The target is an unannotated protein from Actinomycetes, possibly a single domain of it.

Target sequence: MAGMRRTAILGVVLLGALSGCGSLPEKSPPAGVDALVVPTPSPDPADFVADPDGNDWFPLDGEPGEVDGIAAVAVATGSTTDWYAEDTSGNVWWLGRDGEWQAGVDGALAGLAMPAQPRVGDGWRRALADGVVDEVATVIALDDETGLLSVEVVSAIDPDLDRVEVYADGDGLVEP

Starting minibinder: QFSRDRDVVVLYVIDEDGNFFHLLAFAESEDEAEEIFEIFLEIARRIKELDPNTTIRVRRYSDSLRLRRKYRA

Backbone model:
Amino acid sequence: MAGMRRTAILGVVLLGALSGCGSLPEKSPPAGVDALVVPTPSPDPADFVADPDGNDWFPLDGEPGEVDGIAAVAVATGSTTDWYAEDTSGNVWWLGRDGEWQAGVDGALAGLAMPAQPRVGDGWRRALADGVVDEVATVIALDDETGLLSVEVVSAIDPDLDRVEVYADGDGLVEP
Amino acid sequence: QFSRDRDVVVLYVIDEDGNFFHLLAFAESEDEAEEIFEIFLEIARRIKELDPNTTIRVRRYSDSLRLRRKYRA
Repeated sequence: MAGMRRTAILGVVLLGALSGCGSLPEKSPPAGVDALVVPTPSPDPADFVADPDGNDWFPLDGEPGEVDGIAAVAVATGSTTDWYAEDTSGNVWWLGRDGEWQAGVDGALAGLAMPAQPRVGDGWRRALADGVVDEVATVIALDDETGLLSVEVVSAIDPDLDRVEVYADGDGLVEP
Repeated sequence: QFSRDRDVVVLYVIDEDGNFFHLLAFAESEDEAEEIFEIFLEIARRIKELDPNTTIRVRRYSDSLRLRRKYRA
């Protein structure tokens, strides 16, 4: 009962406020309906492919490995190494960052690095590890003619980390 | 993306337990984007009154779209 108190009330108030705001030039999507994957501390290895390649918006190029029984790819960027996996629907999951966090360790939750078929308005949890990373993302633009996808990333821990990342179809992240 | 670049206004609400939701609205002009932004700020104020411990962001994005055009030239 107590665990539903704040989140449920907040969701209801926000939806009610949108309904009561009068006419907007363009309809806004309802809160919470665009989440594609619920973050989990212990993703089920059976939901993941054995040879992860990523998807068109997030190709995986790195060293093969494993995180808690899940086939994964270690991607090194400068001094950081991130672990990603591919589920059977083609979504790319972020499972951890070396030296910082790993899904299932100290309550940390994996989430999505990139949905298989992102659409404007889609939102997801990237990761949640208390005091380490707490990021959510939203697709704010998708231009089929240029093949560019813009994703806003928001950090609940540090607003200086808020950013817009740009991805290119087939290439992945092109503007960190 | 839709038929042309437009300003986007986004409201994020993230609670202490890590639950979140977001609202996204498109504007056809700078005046409309400003109006939507003020509406989302008012929504944010009402939410903060009800739950002061939430993390709320209201963002307006036109620079990312203009920046892409700048670098394509």

All structures and effects on binding described here are computed, and none has been tested experimentally.

## Position 20

What does Phe20→Leu do in the binder's second strand? The variant is a poorer predicted binder than the starting design, which remains the template. Leucine keeps the hydrophobic character without the aromatic ring, but neither design settles into a reliable pose, so contacts cannot explain the difference.

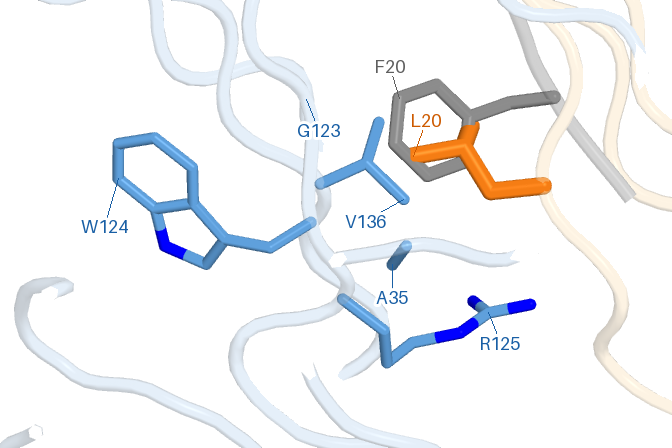
Phe20→Leu near target Trp124, Arg125 and Val136, with the old side chain gray, the new one orange and target residues blue. In every panel, a dashed line is a polar contact in that particular model; the text counts only contacts that most of the models share.

## Position 13

How does Val13→Met fare in the first strand? It ranks lower and is dropped. Methionine is longer and more flexible than valine, whose branched shape suits strands, though without a dependable pose the cause is uncertain.

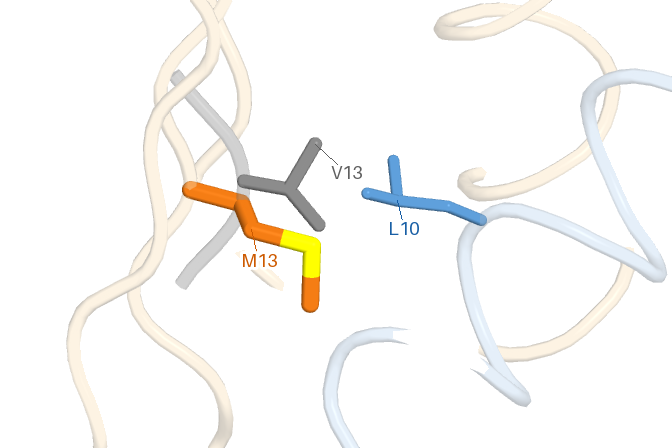
Val13→Met with target Leu10.

## Positions 21, 22 and 23

What happens when the second strand takes Phe21→Tyr, His22→Asn and Leu23→Met together? Predicted binding is reduced, and the template stays. The placement on the target is still unresolved, and no one replacement can be blamed.

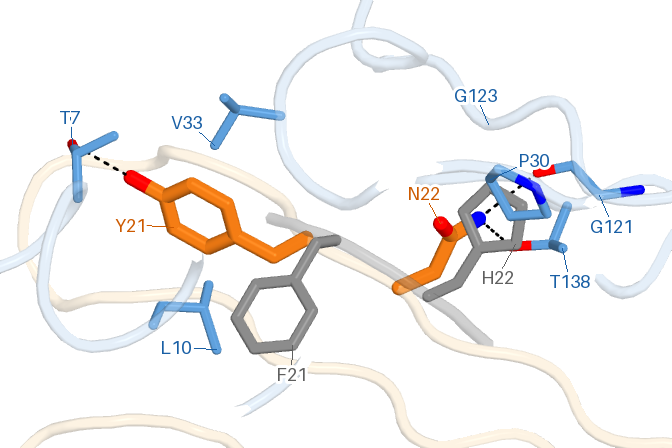
His22→Asn and Phe21→Tyr near target Leu10, Gly121 and Thr138.

## Position 57

Does Arg57→Lys matter in the third strand? This variant ranks lower too. Lysine keeps the positive charge but offers fewer hydrogen bond donors, which is only a possible explanation while the pose is undefined.

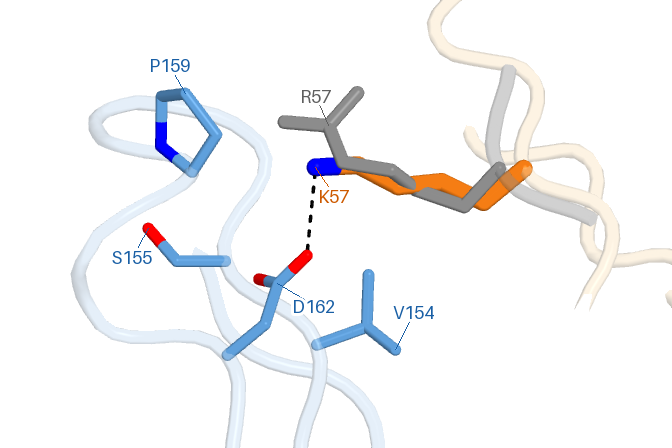
Arg57→Lys near target Val154, Ser155, Pro159 and Asp162.

## Positions 6, 18 and 22

What about Arg6→Lys in a loop, with Gly18→Ala and His22→Phe in the second strand? The result is a poorer predicted binder, so the starting design is kept. The variant adds a methyl group at 18 and removes a polar ring at 22, but there are no trustworthy contacts to interpret.

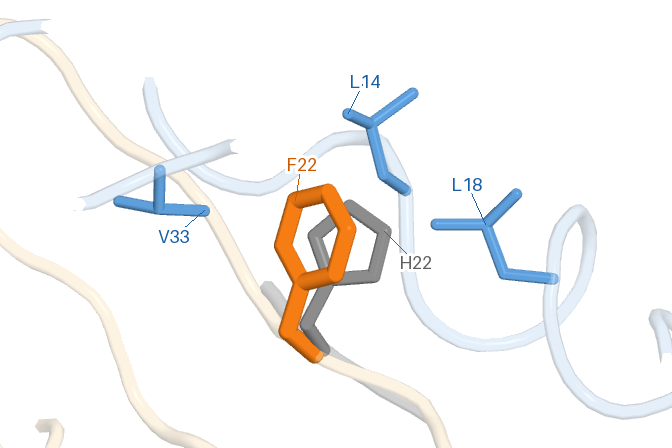
His22→Phe in superimposed binders, with target Leu14, Leu18 and Val33.

## Positions 12, 23 and 47

How does the binder respond to Tyr12→Val in the first strand, Leu23→Met in the second and Ile47→Val in the helix? Predicted binding is greatly improved, and all three enter the template.

A well-defined pose appears, with binder Val12 resting against target Val154. Met23 and Val47 make no lasting contact with the target. A compact valine may fit this hydrophobic spot more easily than a bulky tyrosine, but the credit belongs to the three replacements as a group.

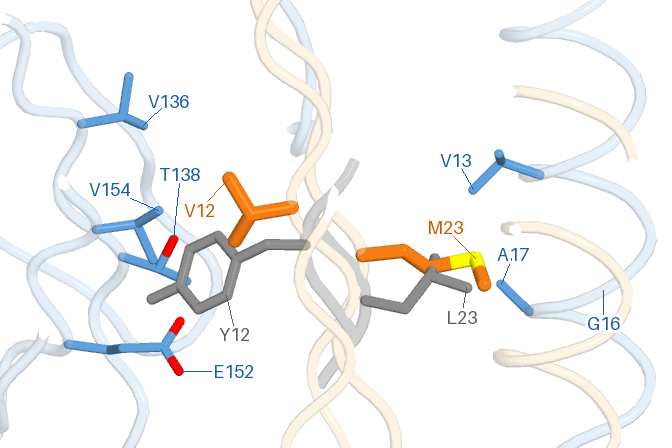
Tyr12→Val and Leu23→Met near target Val13, Ala17, Val136 and Val154.

## Position 63

What does reversing a loop charge with Asp63→Lys do? The variant is a better predicted binder and becomes the template.

Neither side chain holds a contact with the target, yet the pose shifts. Binder Val10 now meets target Thr138 and Glu152, and binder Val12 adds target Val136, while binder His22 leaves target Gly123. Positive charge may suit this acidic target, but the effect appears indirect.

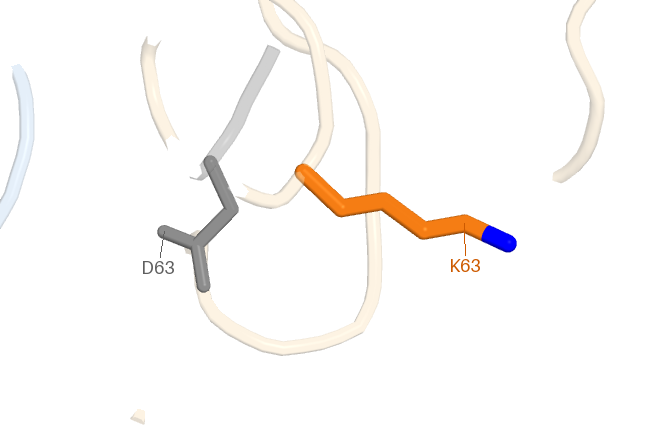
Asp63→Lys, with no target residue close enough to be drawn.

## Positions 20, 22 and 59

What comes of Phe20→Leu and His22→Asn in the second strand, plus Arg59→Asn in the third? The variant ranks far lower and is discarded.

Binder Phe20 lies against target Gly123, Trp124, Arg125 and Val136, and leucine loses Arg125. Binder His22 touches target Ser28, Asp122 and Thr138, and hydrogen bonds to Thr138 and the Gly121 backbone. Asparagine keeps only the backbone bond. At binder position 59, a salt bridge to target Glu152 becomes a hydrogen bond.

The pose also moves, costing binder Val12 and Ile14 their hydrophobic contacts with target Val136, Val154 and Ala156. These losses probably add up, though their shares cannot be separated.

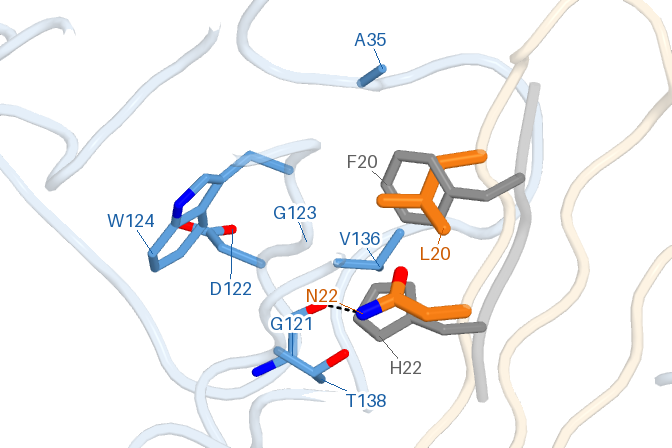
Phe20→Leu and His22→Asn near target Gly121, Trp124, Val136 and Thr138.

## Position 19

Does Asn19→Ser make a difference in the second strand? Predicted binding is essentially unchanged, so the template keeps asparagine.

Asn19 sits against target Val33, whereas the smaller serine only grazes target Arg125. As the pose adjusts, binder Met23 and Ile43 reach target Leu14, while binder Phe21 loses target Val13 and Met23 loses target Ala17. The gains and losses seem to balance.

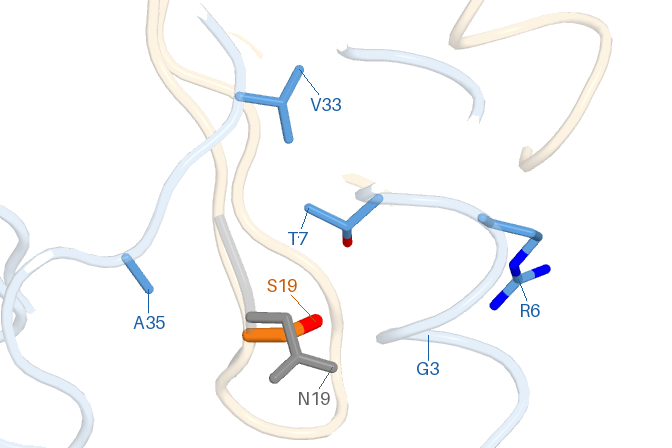
Asn19→Ser near target Arg6, Val33 and Ala35.

## Positions 19, 28 and 50

What if Asn19→Ser is joined by Glu28→Lys in a loop and Leu50→Glu in the helix? This is a much poorer predicted binder, and the template stands.

The variant no longer has a reliable pose. In the template, Glu28 only brushes target Ser23, while Leu50 packs against target Ala8. Serine alone was tolerated, and putting a charge at a hydrophobic contact makes Leu50→Glu a plausible, though unproven, cause.

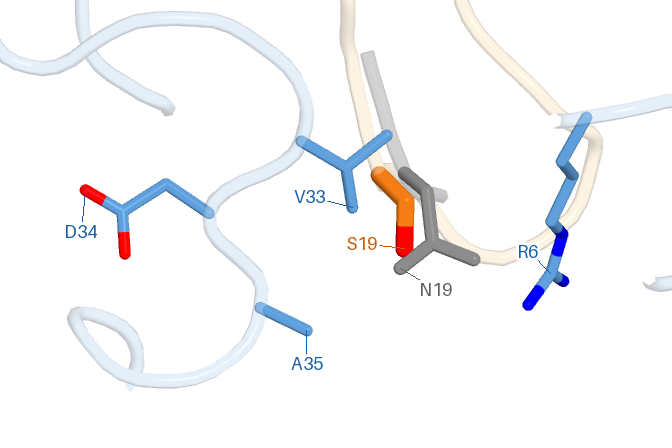
Asn19→Ser in superimposed binders, with target Arg6, Val33, Asp34 and Ala35.

## Position 2

How does Phe2→Tyr fare in the N-terminal loop? It ranks about level with the template and is not adopted.

Phe2 packs against target Val120, while tyrosine, with its added hydroxyl, only skims target Val120 and Leu142. Binder Arg4 gains a salt bridge to target Asp143, perhaps making up for the looser packing.

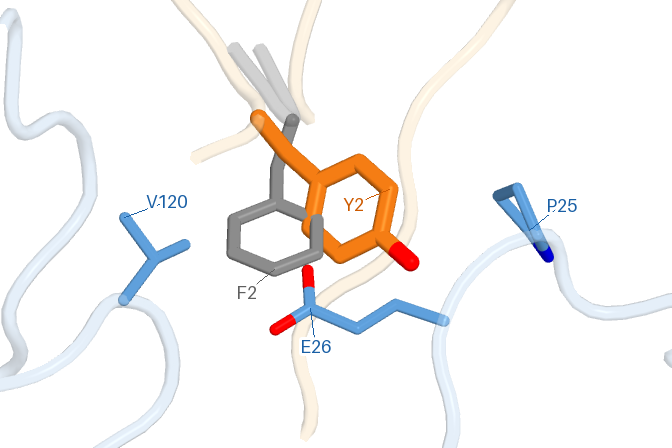
Phe2→Tyr near target Pro25, Glu26 and Val120.

## Position 28

What does Glu28→Lys do on its own? Predicted binding is about the same, and glutamate stays.

The faint contact with target Ser23 disappears and lysine finds no steady partner, so this loop position seems indifferent to the charge. That points to Leu50→Glu, or its combination with the other two replacements, as the source of the earlier large drop.

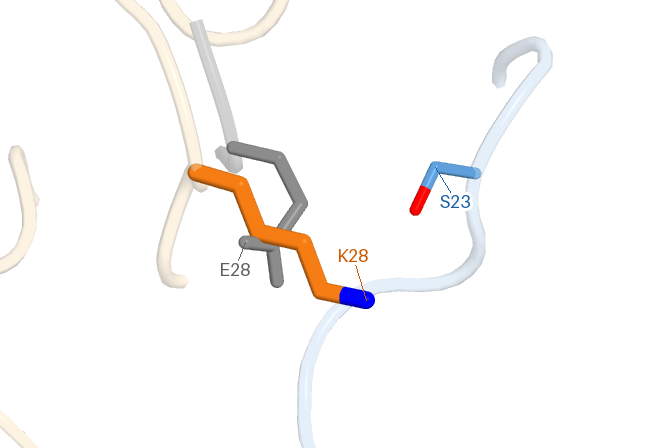
Glu28→Lys with target Ser23.

## Positions 20, 23 and 43

What follows from Phe20→Leu and Met23→Tyr in the second strand, with Ile43→Tyr in the helix? Predicted binding is sharply reduced, and none is carried forward.

Leu20 keeps target Trp124 and Val136 but loses Gly123 and Arg125. In the template, Met23 touches target Ala17, and Ile43 nestles against target Val12, Val13 and Gly16. Neither tyrosine holds a target contact, perhaps because the rings are too bulky for this close approach to a helix. The shifted pose also breaks binder His22's hydrogen bond to target Thr138. Any of the three replacements could contribute.

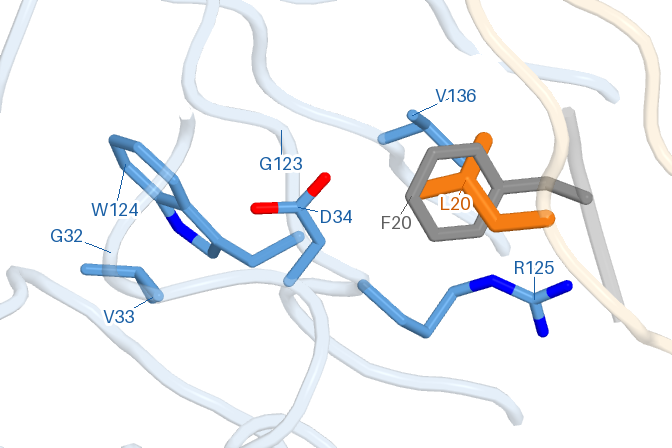
Phe20→Leu near target Gly123, Trp124, Arg125 and Val136.

## Position 46

Does the charge reversal Arg46→Glu matter in the helix? The variant ranks about the same, leaving the template as it is. Arginine leans on target Val12 and the shorter glutamate does not, so that contact appears to add little.

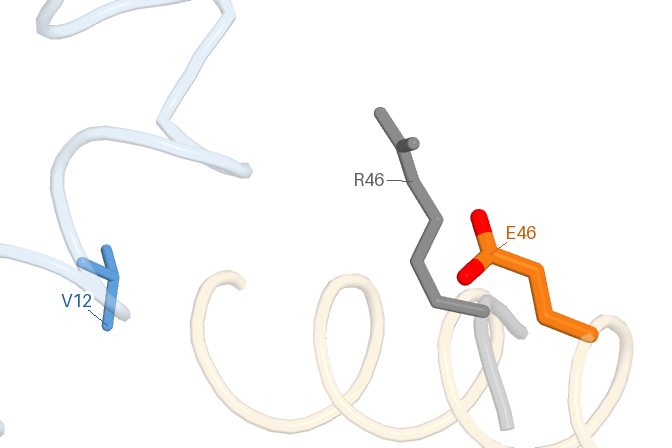
Arg46→Glu with target Val12.

## Position 23

What happens when Met23→Leu restores the original second-strand residue? Predicted binding is virtually unchanged, and methionine is retained.

Leucine gives up the contact with target Ala17, and binder Val47 loses target Ile9 as the pose shifts. Methionine thus seems dispensable here, hinting that Tyr12→Val, Ile47→Val or both mattered more in the earlier large gain.

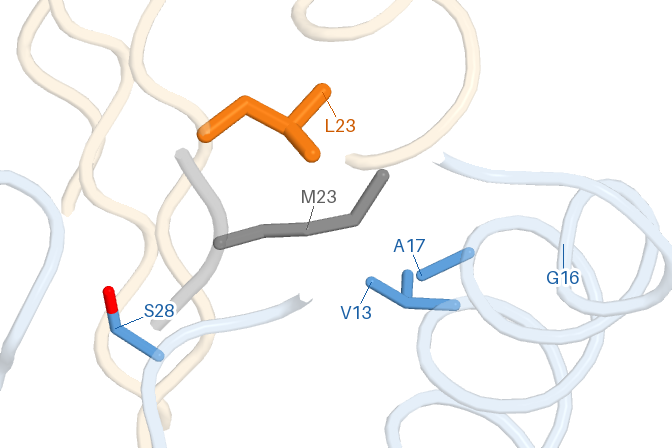
Met23→Leu near target Val13, Gly16 and Ala17.

## What the predictions favor

The best design carries Tyr12→Val, Leu23→Met, Ile47→Val and Asp63→Lys. It is a far better predicted binder than the starting design, with a confidently modeled interface.

Final minibinder: QFSRDRDVVVLVVIDEDGNFFHMLAFAESEDEAEEIFEIFLEIARRVKELDPNTTIRVRRYSKSLRLRRKYRA

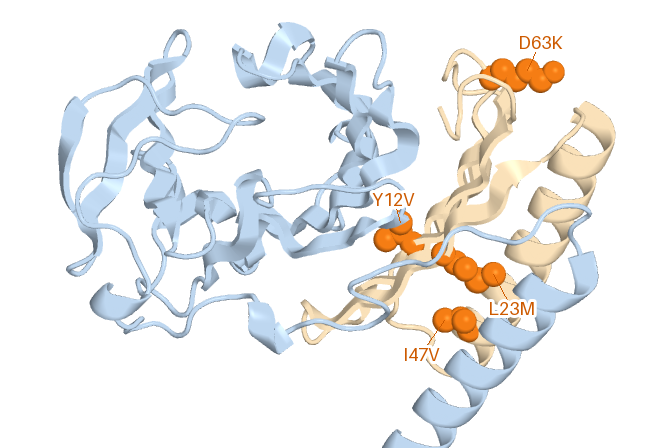
The final complex, with the target pale blue, the binder pale orange and side chains that differ from the start as orange spheres.

The predictions favor compact, branched hydrophobic residues at binder positions 10, 12 and 14, covering target Val136, Thr138, Val154 and Ala156. Beside them, binder Phe20 spans target Gly123 to Arg125, and binder His22 combines packing with hydrogen bonds to target Gly121 and Thr138. Every variant replacing either ranks lower, although most carry other replacements too.

Positive charge suits the target's acidic residues: binder Arg57 pairs with target Asp162, and binder Arg59 with target Glu152. Lysine is favored over aspartate at binder position 63, despite making no steady contact.

The target's N-terminal helix is best met by aliphatic side chains, with binder Ile43, Val47 and Leu50 covering its face from Ala8 to Gly16. On the evidence of combined replacements, avoid tyrosines at binder positions 23 and 43, a charge at 50, and asparagines at 22 and 59. Binder positions 2, 19, 28 and 46 each tolerate the single replacement tried, with no predicted gain.